User: The target is a cupin type-2 domain-containing protein from Bacillota.

Target sequence: MIIVNADLVQSDNRPAVLLKTLFSEKDLDGGRAKFGVITIPPKTRVPLHGMGSHEEDEYSIVIKGSIIAGSNHQEYRMNVGDASLIPAGEEHWAYNDGDEECQIVWVLVKR

Starting nanobody, numbered sequentially along the chain: EVQLVESGGGLVQPGGSLRLSCAASGRSISDFDMGWFRQAPGQEREFVALIKSSDGSTDYSDSAKGRFTISRDNAKNTVYLQMNSLKPEDTGVYFCAAELPRGLYEQYWGQGTQVTVSS

This is the structural model for those sequences.
């Protein structure tokens, strides 16, 4: 008899910033929004280096863990229940400095 | 999905050189920003080098500038880190990472390769 504990088997998928899009523009006639969840592992920065930006307005709320969010040379700690609005084109970054994963519900809205 | 496997690590004397490779499978790396990071025991993972998918431009940490070179070969779906003039403080596990540079920056990471610089 050979026994393996599934929780001790390492996945072929390494820890990754996991993005799940739950709804997109295609789900509505004339739709303008994407809605989803992002999971950011411990000690992980998004983007990998420098700053990110996009043409959509980004609404988000932390539902698990915490995150440091940065924009315009300011840093903010966001805990569960904290929400942010990042206007289109604003450069930003996020860093999970904790020991557990951070989960954030996000909405990207086209202007 | 992208899977990343690093290789080329090992034990080297101070002043020596190593070439790390990161073989990707599942998707072409041509769409991804590719990076190298390292982690010493008890330290946070730190940025070493990045090469952008858009124009192939590169960026380096202060400690890597002038000594390390990141490059990519899209035909072989592989990213390299040439490390010269190695110092004991370069010791650590080196990780390859891929990031989709649009949207919300989906990321993939390798398992790492050990580099030890010691006399």
């Amino acid at each position: 008899m050979i026994i393996v504990n599934a929780d001790l088997v390492q996945s072929d998928n390494r820890p990754a910033v996991l993005l799940k899009t739950l709804f997109s523009e295609k789900d509505l006639d004339g739709g303008r929004a994407k809605f989803g969840v992002i999971t950011i592992p411990p000690k992980t920065r998004v983007p990998l280096h420098g700053m990110g930006s996009h043409e959509e307005d980004e609404y988000s709320i932390v539902i698990k863990g915490s995150i440091i969010a940065g924009s315009n040379h300011q840093e903010y700690r966001m805990n569960v229940g904290d929400a942010s609005l990042i206007p289109a084109g604003e450069e930003h970054w996020a860093y999970n400095d904790g020991d557990e994963e951070c989960q954030i519900v996000w909405v990207l809205v086209k202007r | 999905e992208v899977q990343l496997v690093e290789s080329g690590g090992g034990l080297v004397q101070p002043g020596g050189s190593l070439r790390l490779s990161c073989a990707a499978s599942g998707r072409s790396i041509s769409d991804f920003d590719m990076g190298w990071f390292r982690q010493a025991p008890g330290q946070e993972r730190e940025f070493v080098a990045l090469i952008k998918s858009s124009d192939g431009s590169t960026d380096y940490s202060d400690s890597a500038k002038g000594r390390f070179t990141i490059s990519r070969d899209n035909a072989k779906n592989t990213v390299y880190l040439q490390m010269n003039s190695l110092k004991p403080e370069d010791t650590g596990v080196y990780f390859c990472a891929a990031e989709l540079p649009r949207g919300l920056y989906e990321q993939y990471w390798g398992q790492g390769t050990q580099v030890t610089v010691s006399s």

Reply: All structures here are models, and every statement about binding is a prediction drawn from them rather than a measurement.

User: What happens with E to Q at position 106 and Q to F at position 107, in the binder's CDR3?

Reply: The calculation strongly disfavors this variant. In the starting design, E106 rests against target L19. Q107 pairs its backbone with target V17, packs against V17 and L48, and hydrogen-bonds to the backbone of target R45. Phenylalanine cannot make side-chain hydrogen bonds, which may matter, but the variant has no reliable pose and the two mutations cannot be separated.

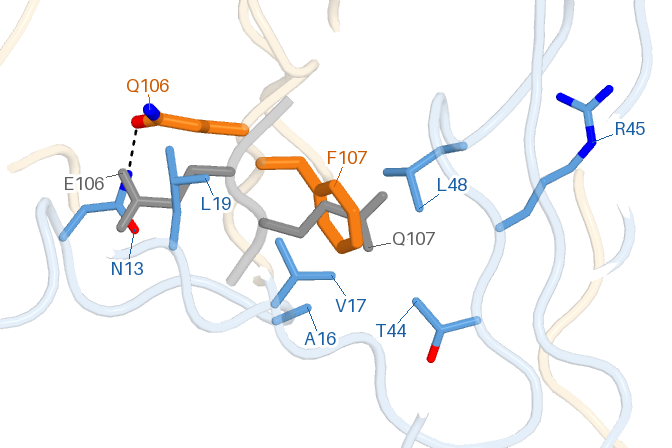
Binder mutations E to Q at 106 and Q to F at 107 near target V17, L19, R45 and L48, with old side chains gray, new ones orange and target residues blue. Throughout, dashed lines are the polar contacts of just the one model drawn; only those that persist from model to model count as bonds in the text.

User: And D to S at position 59 in CDR2, with G to S at position 103 in CDR3?

Reply: The modelled interface improves, and this becomes the current lead. D59 hydrogen-bonds to target H49, whereas S59 only brushes it. G103 grazes target H54, and S103 has no consistent contact in this model. The contacts do not explain the gain, though the bond from D59 appears dispensable.

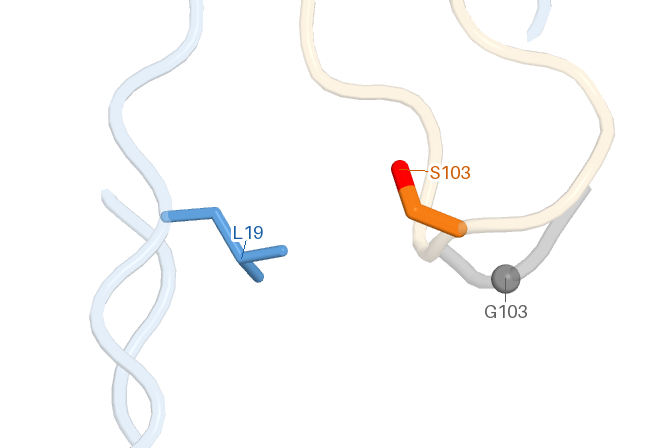
G to S at binder position 103, with target L19.

User: What about R to G at position 27, in CDR1?

Reply: Predicted binding is essentially unchanged, so the lead keeps its arginine. R27 only skims target N13, and glycine makes no lasting contact, while binder E1 now packs against target R14. Position 27 seems to contribute little.

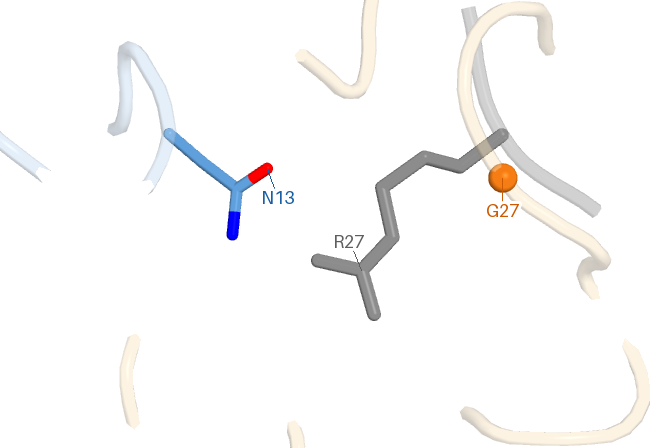
R to G at binder position 27, beside target N13.

User: How does E to Y at position 106 fare?

Reply: It is predicted to impair binding and is not kept. Glutamate packs against target L19, while tyrosine also reaches D12 and P15 and hydrogen-bonds to the L19 backbone. Binder E44 gains packing on target K43, but binder L104 loses touch with target L108. The ring may unsettle the surrounding loop at a cost that outweighs its added contacts.

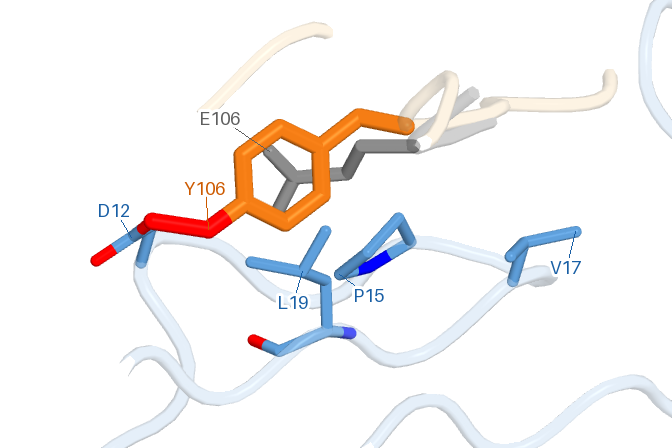
E to Y at binder position 106, with target D12, P15, V17 and L19.

User: Suppose CDR3 takes E to H at position 99 and L to G at position 104.

Reply: The modelled interface deteriorates sharply, and no dependable pose emerges. In the lead, E99 lies against target P47 and L48 and hydrogen-bonds to the L48 backbone. L104 sits on a hydrophobic patch formed by target L19, W106 and L108. Glycine has no side chain to cover that patch, and histidine may not reproduce the hydrogen bond, so either could be responsible.

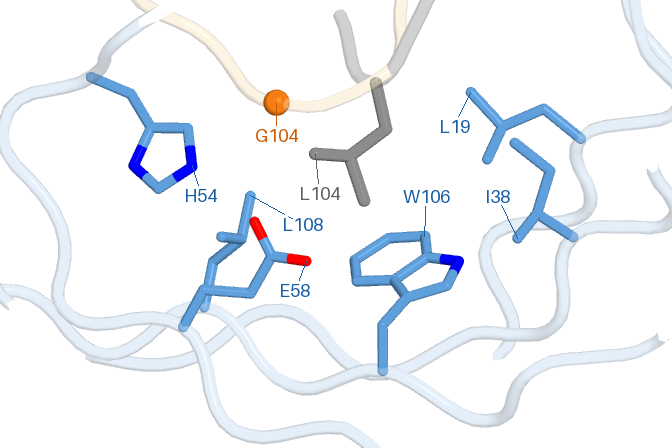
L to G at binder position 104, with target L19, I38, W106 and L108.

User: What does Q to T at position 107 do by itself?

Reply: It is heavily disfavored by the calculation, which cannot place the binder with confidence. In the current lead, Q107 pairs its backbone with target A16 and V17, packs on V17 and L48, and bonds to the backbone of target R45. Threonine is polar too, but it is shorter and branches close to the main chain, so it probably lacks the reach to bridge these residues.

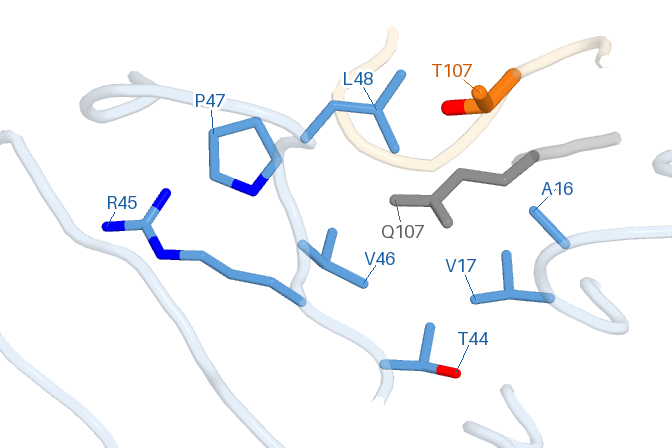
Q to T at binder position 107, among target A16, V17, R45 and L48.

User: And Y to R at position 108, also in CDR3?

Reply: This mutation is predicted to improve binding and joins the lead. Y108 packs against target N13 and P15 and hydrogen-bonds to N13. Arginine gives that up for light contact along target P15, A16, V17 and L18, and the backbone of binder L4 gains a hydrogen bond to target R14. A flexible side chain may let this stretch of the target settle better against the nanobody.

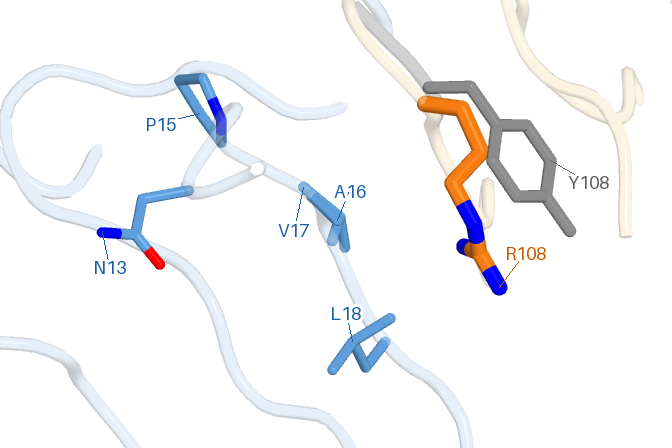
Y to R at binder position 108, alongside target N13 and P15 through L18.

User: What comes of L to I at position 50 in CDR2, plus E to G at position 106?

Reply: The calculation disfavors the pair, and the lead stands. L50 packs on target L48, and isoleucine extends that contact to H49. Glycine, however, only grazes target V17 and L19, where glutamate packs on L19, and the bond from binder L4 to target R14 disappears. Lost packing and a looser loop are plausible causes, though neither mutation is isolated.

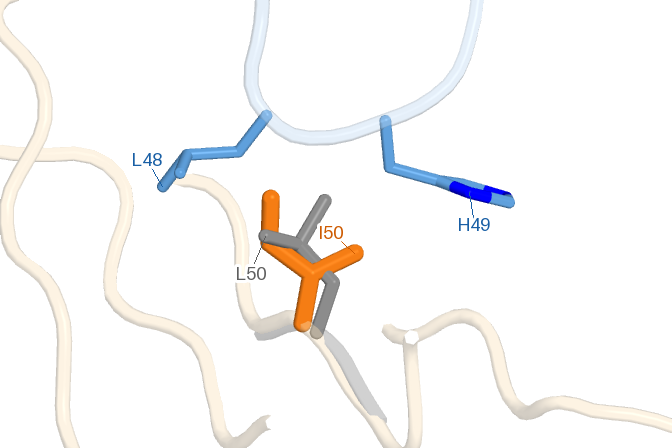
L to I at binder position 50, next to target L48 and H49.

User: How about L to I at position 104 with R to S at position 108?

Reply: Predicted binding weakens, so neither is adopted. Isoleucine covers the same target residues as leucine, L19, W106 and L108, while serine loses the arginine's light contacts. The hydrogen bonds from binder L4 to target R14 and from binder Y105 to the target S53 backbone also vanish. Either the changed branching or the shorter side chain could alter how the loop sits.

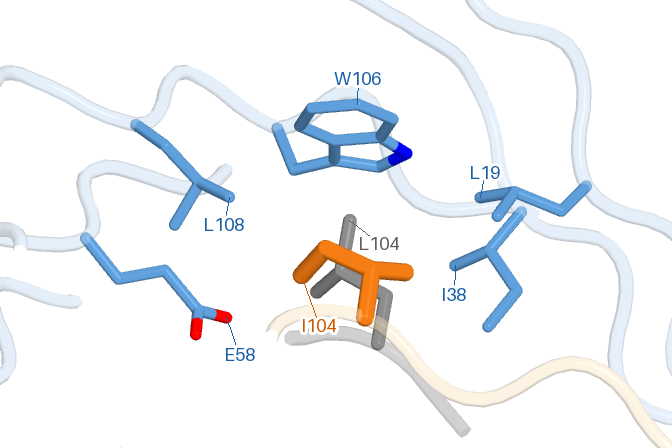
L to I at binder position 104, with target L19, I38, W106 and L108.

User: What is the effect of E to I at position 99 alone?

Reply: The modelled interface deteriorates severely, leaving no trustworthy pose. E99 combines packing on target P47 and L48 with a hydrogen bond to the L48 backbone. Isoleucine offers hydrophobic surface but no polar tip, which suggests that this site needs a hydrogen-bonding partner as well as a good fit.

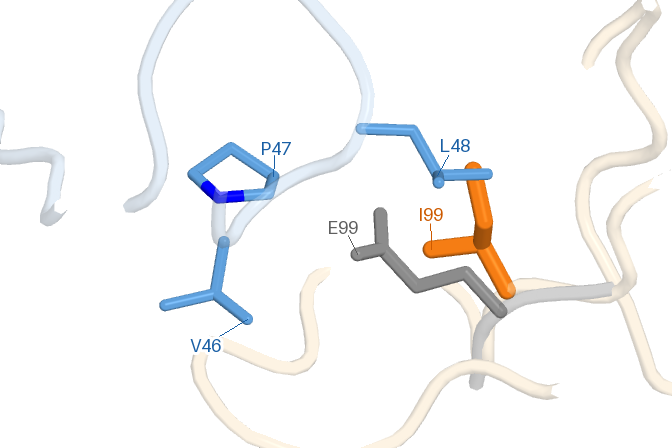
E to I at binder position 99, overlaid on the lead's pose near target V46, P47 and L48.

User: And E to L at position 106 with Q to I at position 107?

Reply: Together they are predicted to impair binding greatly, and the pose is uncertain. Leucine might seem suited to replace E106 against target L19, but isoleucine removes the amide with which Q107 can reach the target R45 backbone. The threonine variant makes position 107 the likelier culprit, without clearing position 106.

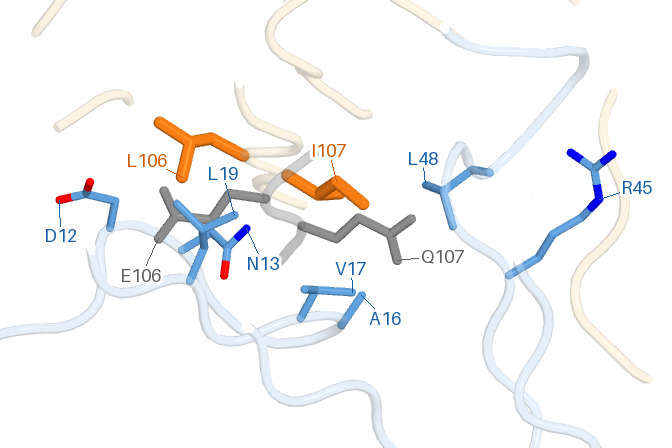
E to L at binder position 106 and Q to I at 107, near target V17, L19, R45 and L48.

User: What about D to N at position 33 in CDR1 and L to W at position 50?

Reply: This variant is strongly disfavored by the calculation. N33 loses the aspartate's faint contact with target L48, while W50 packs on H49 as well as L48. The binder shifts, bringing its Y105 against target L19 and I38 but breaking the hydrogen bonds from its framework R45 to target K43 and T44, and from its L4 to target R14. Tryptophan may be too bulky here, although the other mutation could contribute.

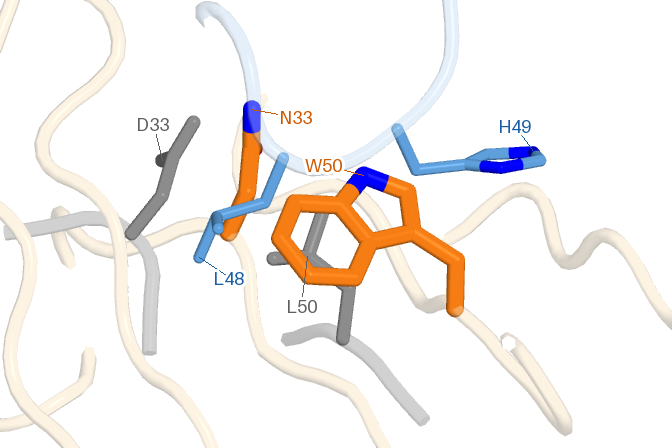
D to N at binder position 33 and L to W at 50, with target L48 and H49.

User: How do S to A at position 59 and Y to L at position 105, in CDR3, perform?

Reply: Predicted binding falls steeply. Alanine brushes target H49 just as serine does. Y105 lies on target V46, P47 and G52 and bonds to the S53 backbone, whereas leucine packs on I38 and V46. Binder E106 also leaves target L19, and binder L4 loses its bond to target R14. The shorter, nonpolar leucine may draw the loop into a poorer position, though it is not tested alone.

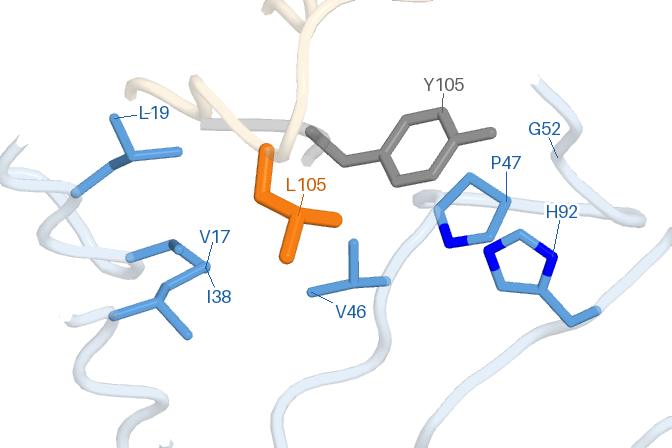
Y to L at binder position 105, among target I38, V46, P47 and G52.

User: Does E to Y at position 106 behave differently now that the lead carries R108?

Reply: The modelled interface deteriorates again, this time by a wide margin. Tyrosine now finds no stable contact to replace the glutamate's packing on target L19. Binder Y105 loses target G52 and S53, and the bond from binder L4 to target R14 breaks. In both backgrounds, the ring seems to disturb its CDR3 neighbors.

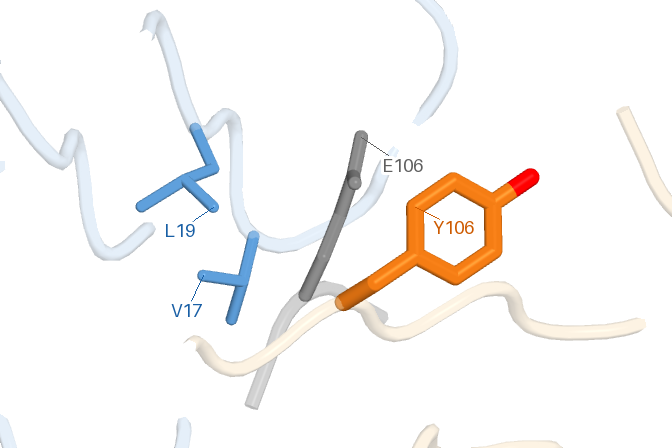
E to Y at binder position 106, with target V17 and L19.

User: What if L to I at position 50 comes with Y to R at position 105?

Reply: The calculation favors this combination, and it becomes the current lead. I50 again adds target H49 to the contact with L48. R105 keeps the tyrosine's packing on target V46 and P47, probably through its long aliphatic stem, but gives up G52 and the S53 hydrogen bond. That bond therefore looks optional. Neither mutation can take sole credit, since I50 also appears in the disfavored variant with G106.

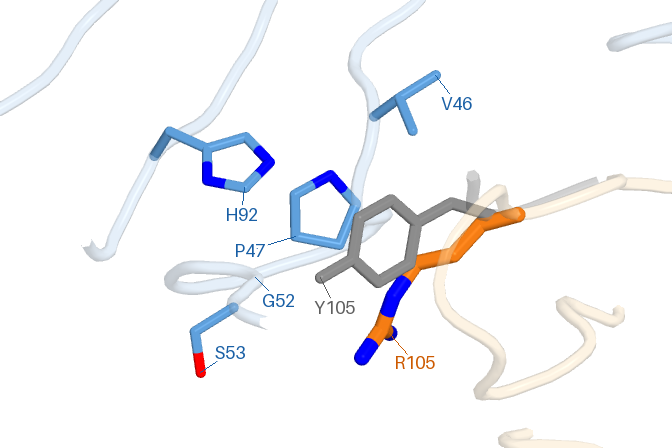
Y to R at binder position 105, near target V46, P47, G52 and S53.

User: And A to M at position 98 in CDR3, with S to E at position 103?

Reply: They are predicted to impair binding substantially and are not kept. Methionine, like alanine, only grazes target L48. In the current lead, S103 packs on target H54 and hydrogen-bonds to E56. Glutamate instead forms a salt bridge with target K34 and packs on L108, but places its negative charge near E56. That repulsion may outweigh the salt bridge, and the larger methionine could also strain the loop.

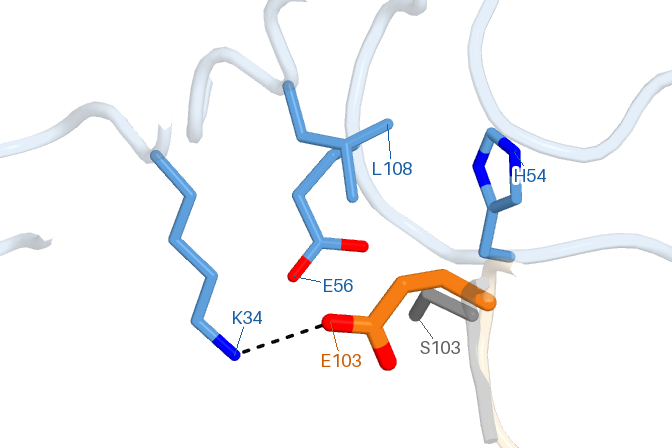
S to E at binder position 103, with target K34, H54, E56 and L108.

User: What happens with L to G at position 104 and Q to N at position 107?

Reply: The modelled interface deteriorates drastically, with no convincing pose. Glycine removes the side chain covering target L19, W106 and L108. Asparagine keeps glutamine's amide but is one carbon shorter, so it may fall short of the target R45 backbone. Their separate effects are unknown.

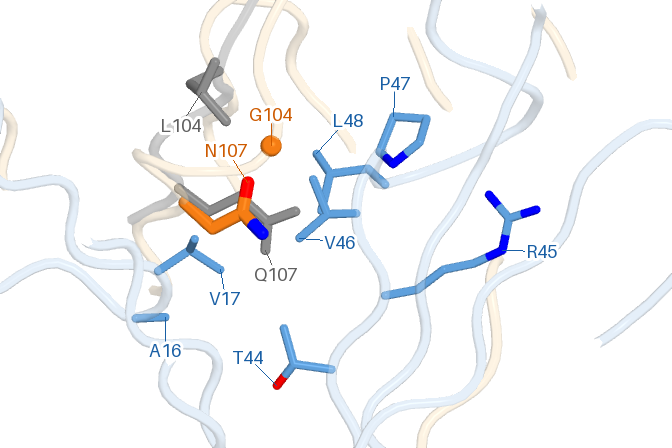
L to G at binder position 104 and Q to N at 107, overlaid on the lead's pose near target V17, R45 and L48.

User: Which design comes out best overall?

Reply: The current lead, which has a confident modelled interface and is predicted to bind far better than the start. It carries L to I at position 50, D to S at 59, G to S at 103, Y to R at 105 and Y to R at 108.

Final sequence: EVQLVESGGGLVQPGGSLRLSCAASGRSISDFDMGWFRQAPGQEREFVAIIKSSDGSTSYSDSAKGRFTISRDNAKNTVYLQMNSLKPEDTGVYFCAAELPRSLREQRWGQGTQVTVSS

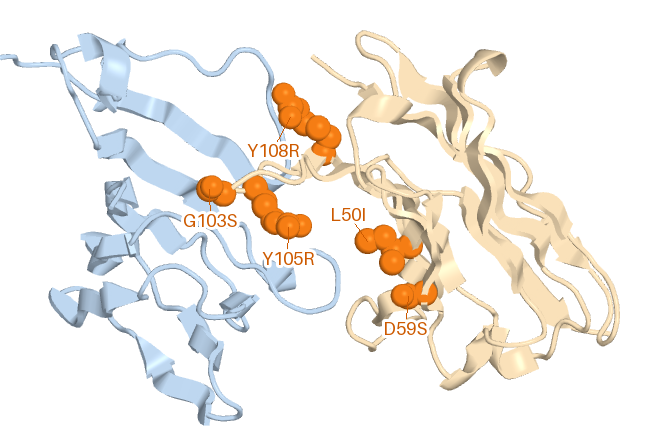
The final complex, with the target pale blue, the binder pale orange and side chains that differ from the start as orange spheres.

User: So what does this target want from a binder?

Reply: The predictions favor surrounding target L48 with binder F37, I50, A97, E99, Q107 and W109. Long side chains with polar tips, E99 and Q107, both pack there and bond to the target backbone, and every variant replacing either loses a reliable pose. Binder L104 supplies hydrophobic cover for target L19, W106 and L108. The binder's framework, never varied here, adds a salt bridge from E44 to target K43 and hydrogen bonds from R45 to target K43 and T44.

Around that core, the calculation favors flexible arginine at binder position 108 and retaining glutamate at 106. With less certainty, because they arrive in pairs, it favors small polar serines at 59 and 103, isoleucine at 50 and arginine at 105.

The predictions argue against shortening or removing the polar side chains at 99 and 107, and against tyrosine at 106. Paired variants also caution against glycine at 104 or 106, tryptophan at 50, leucine at 105, and a negative charge at 103 beside target E56.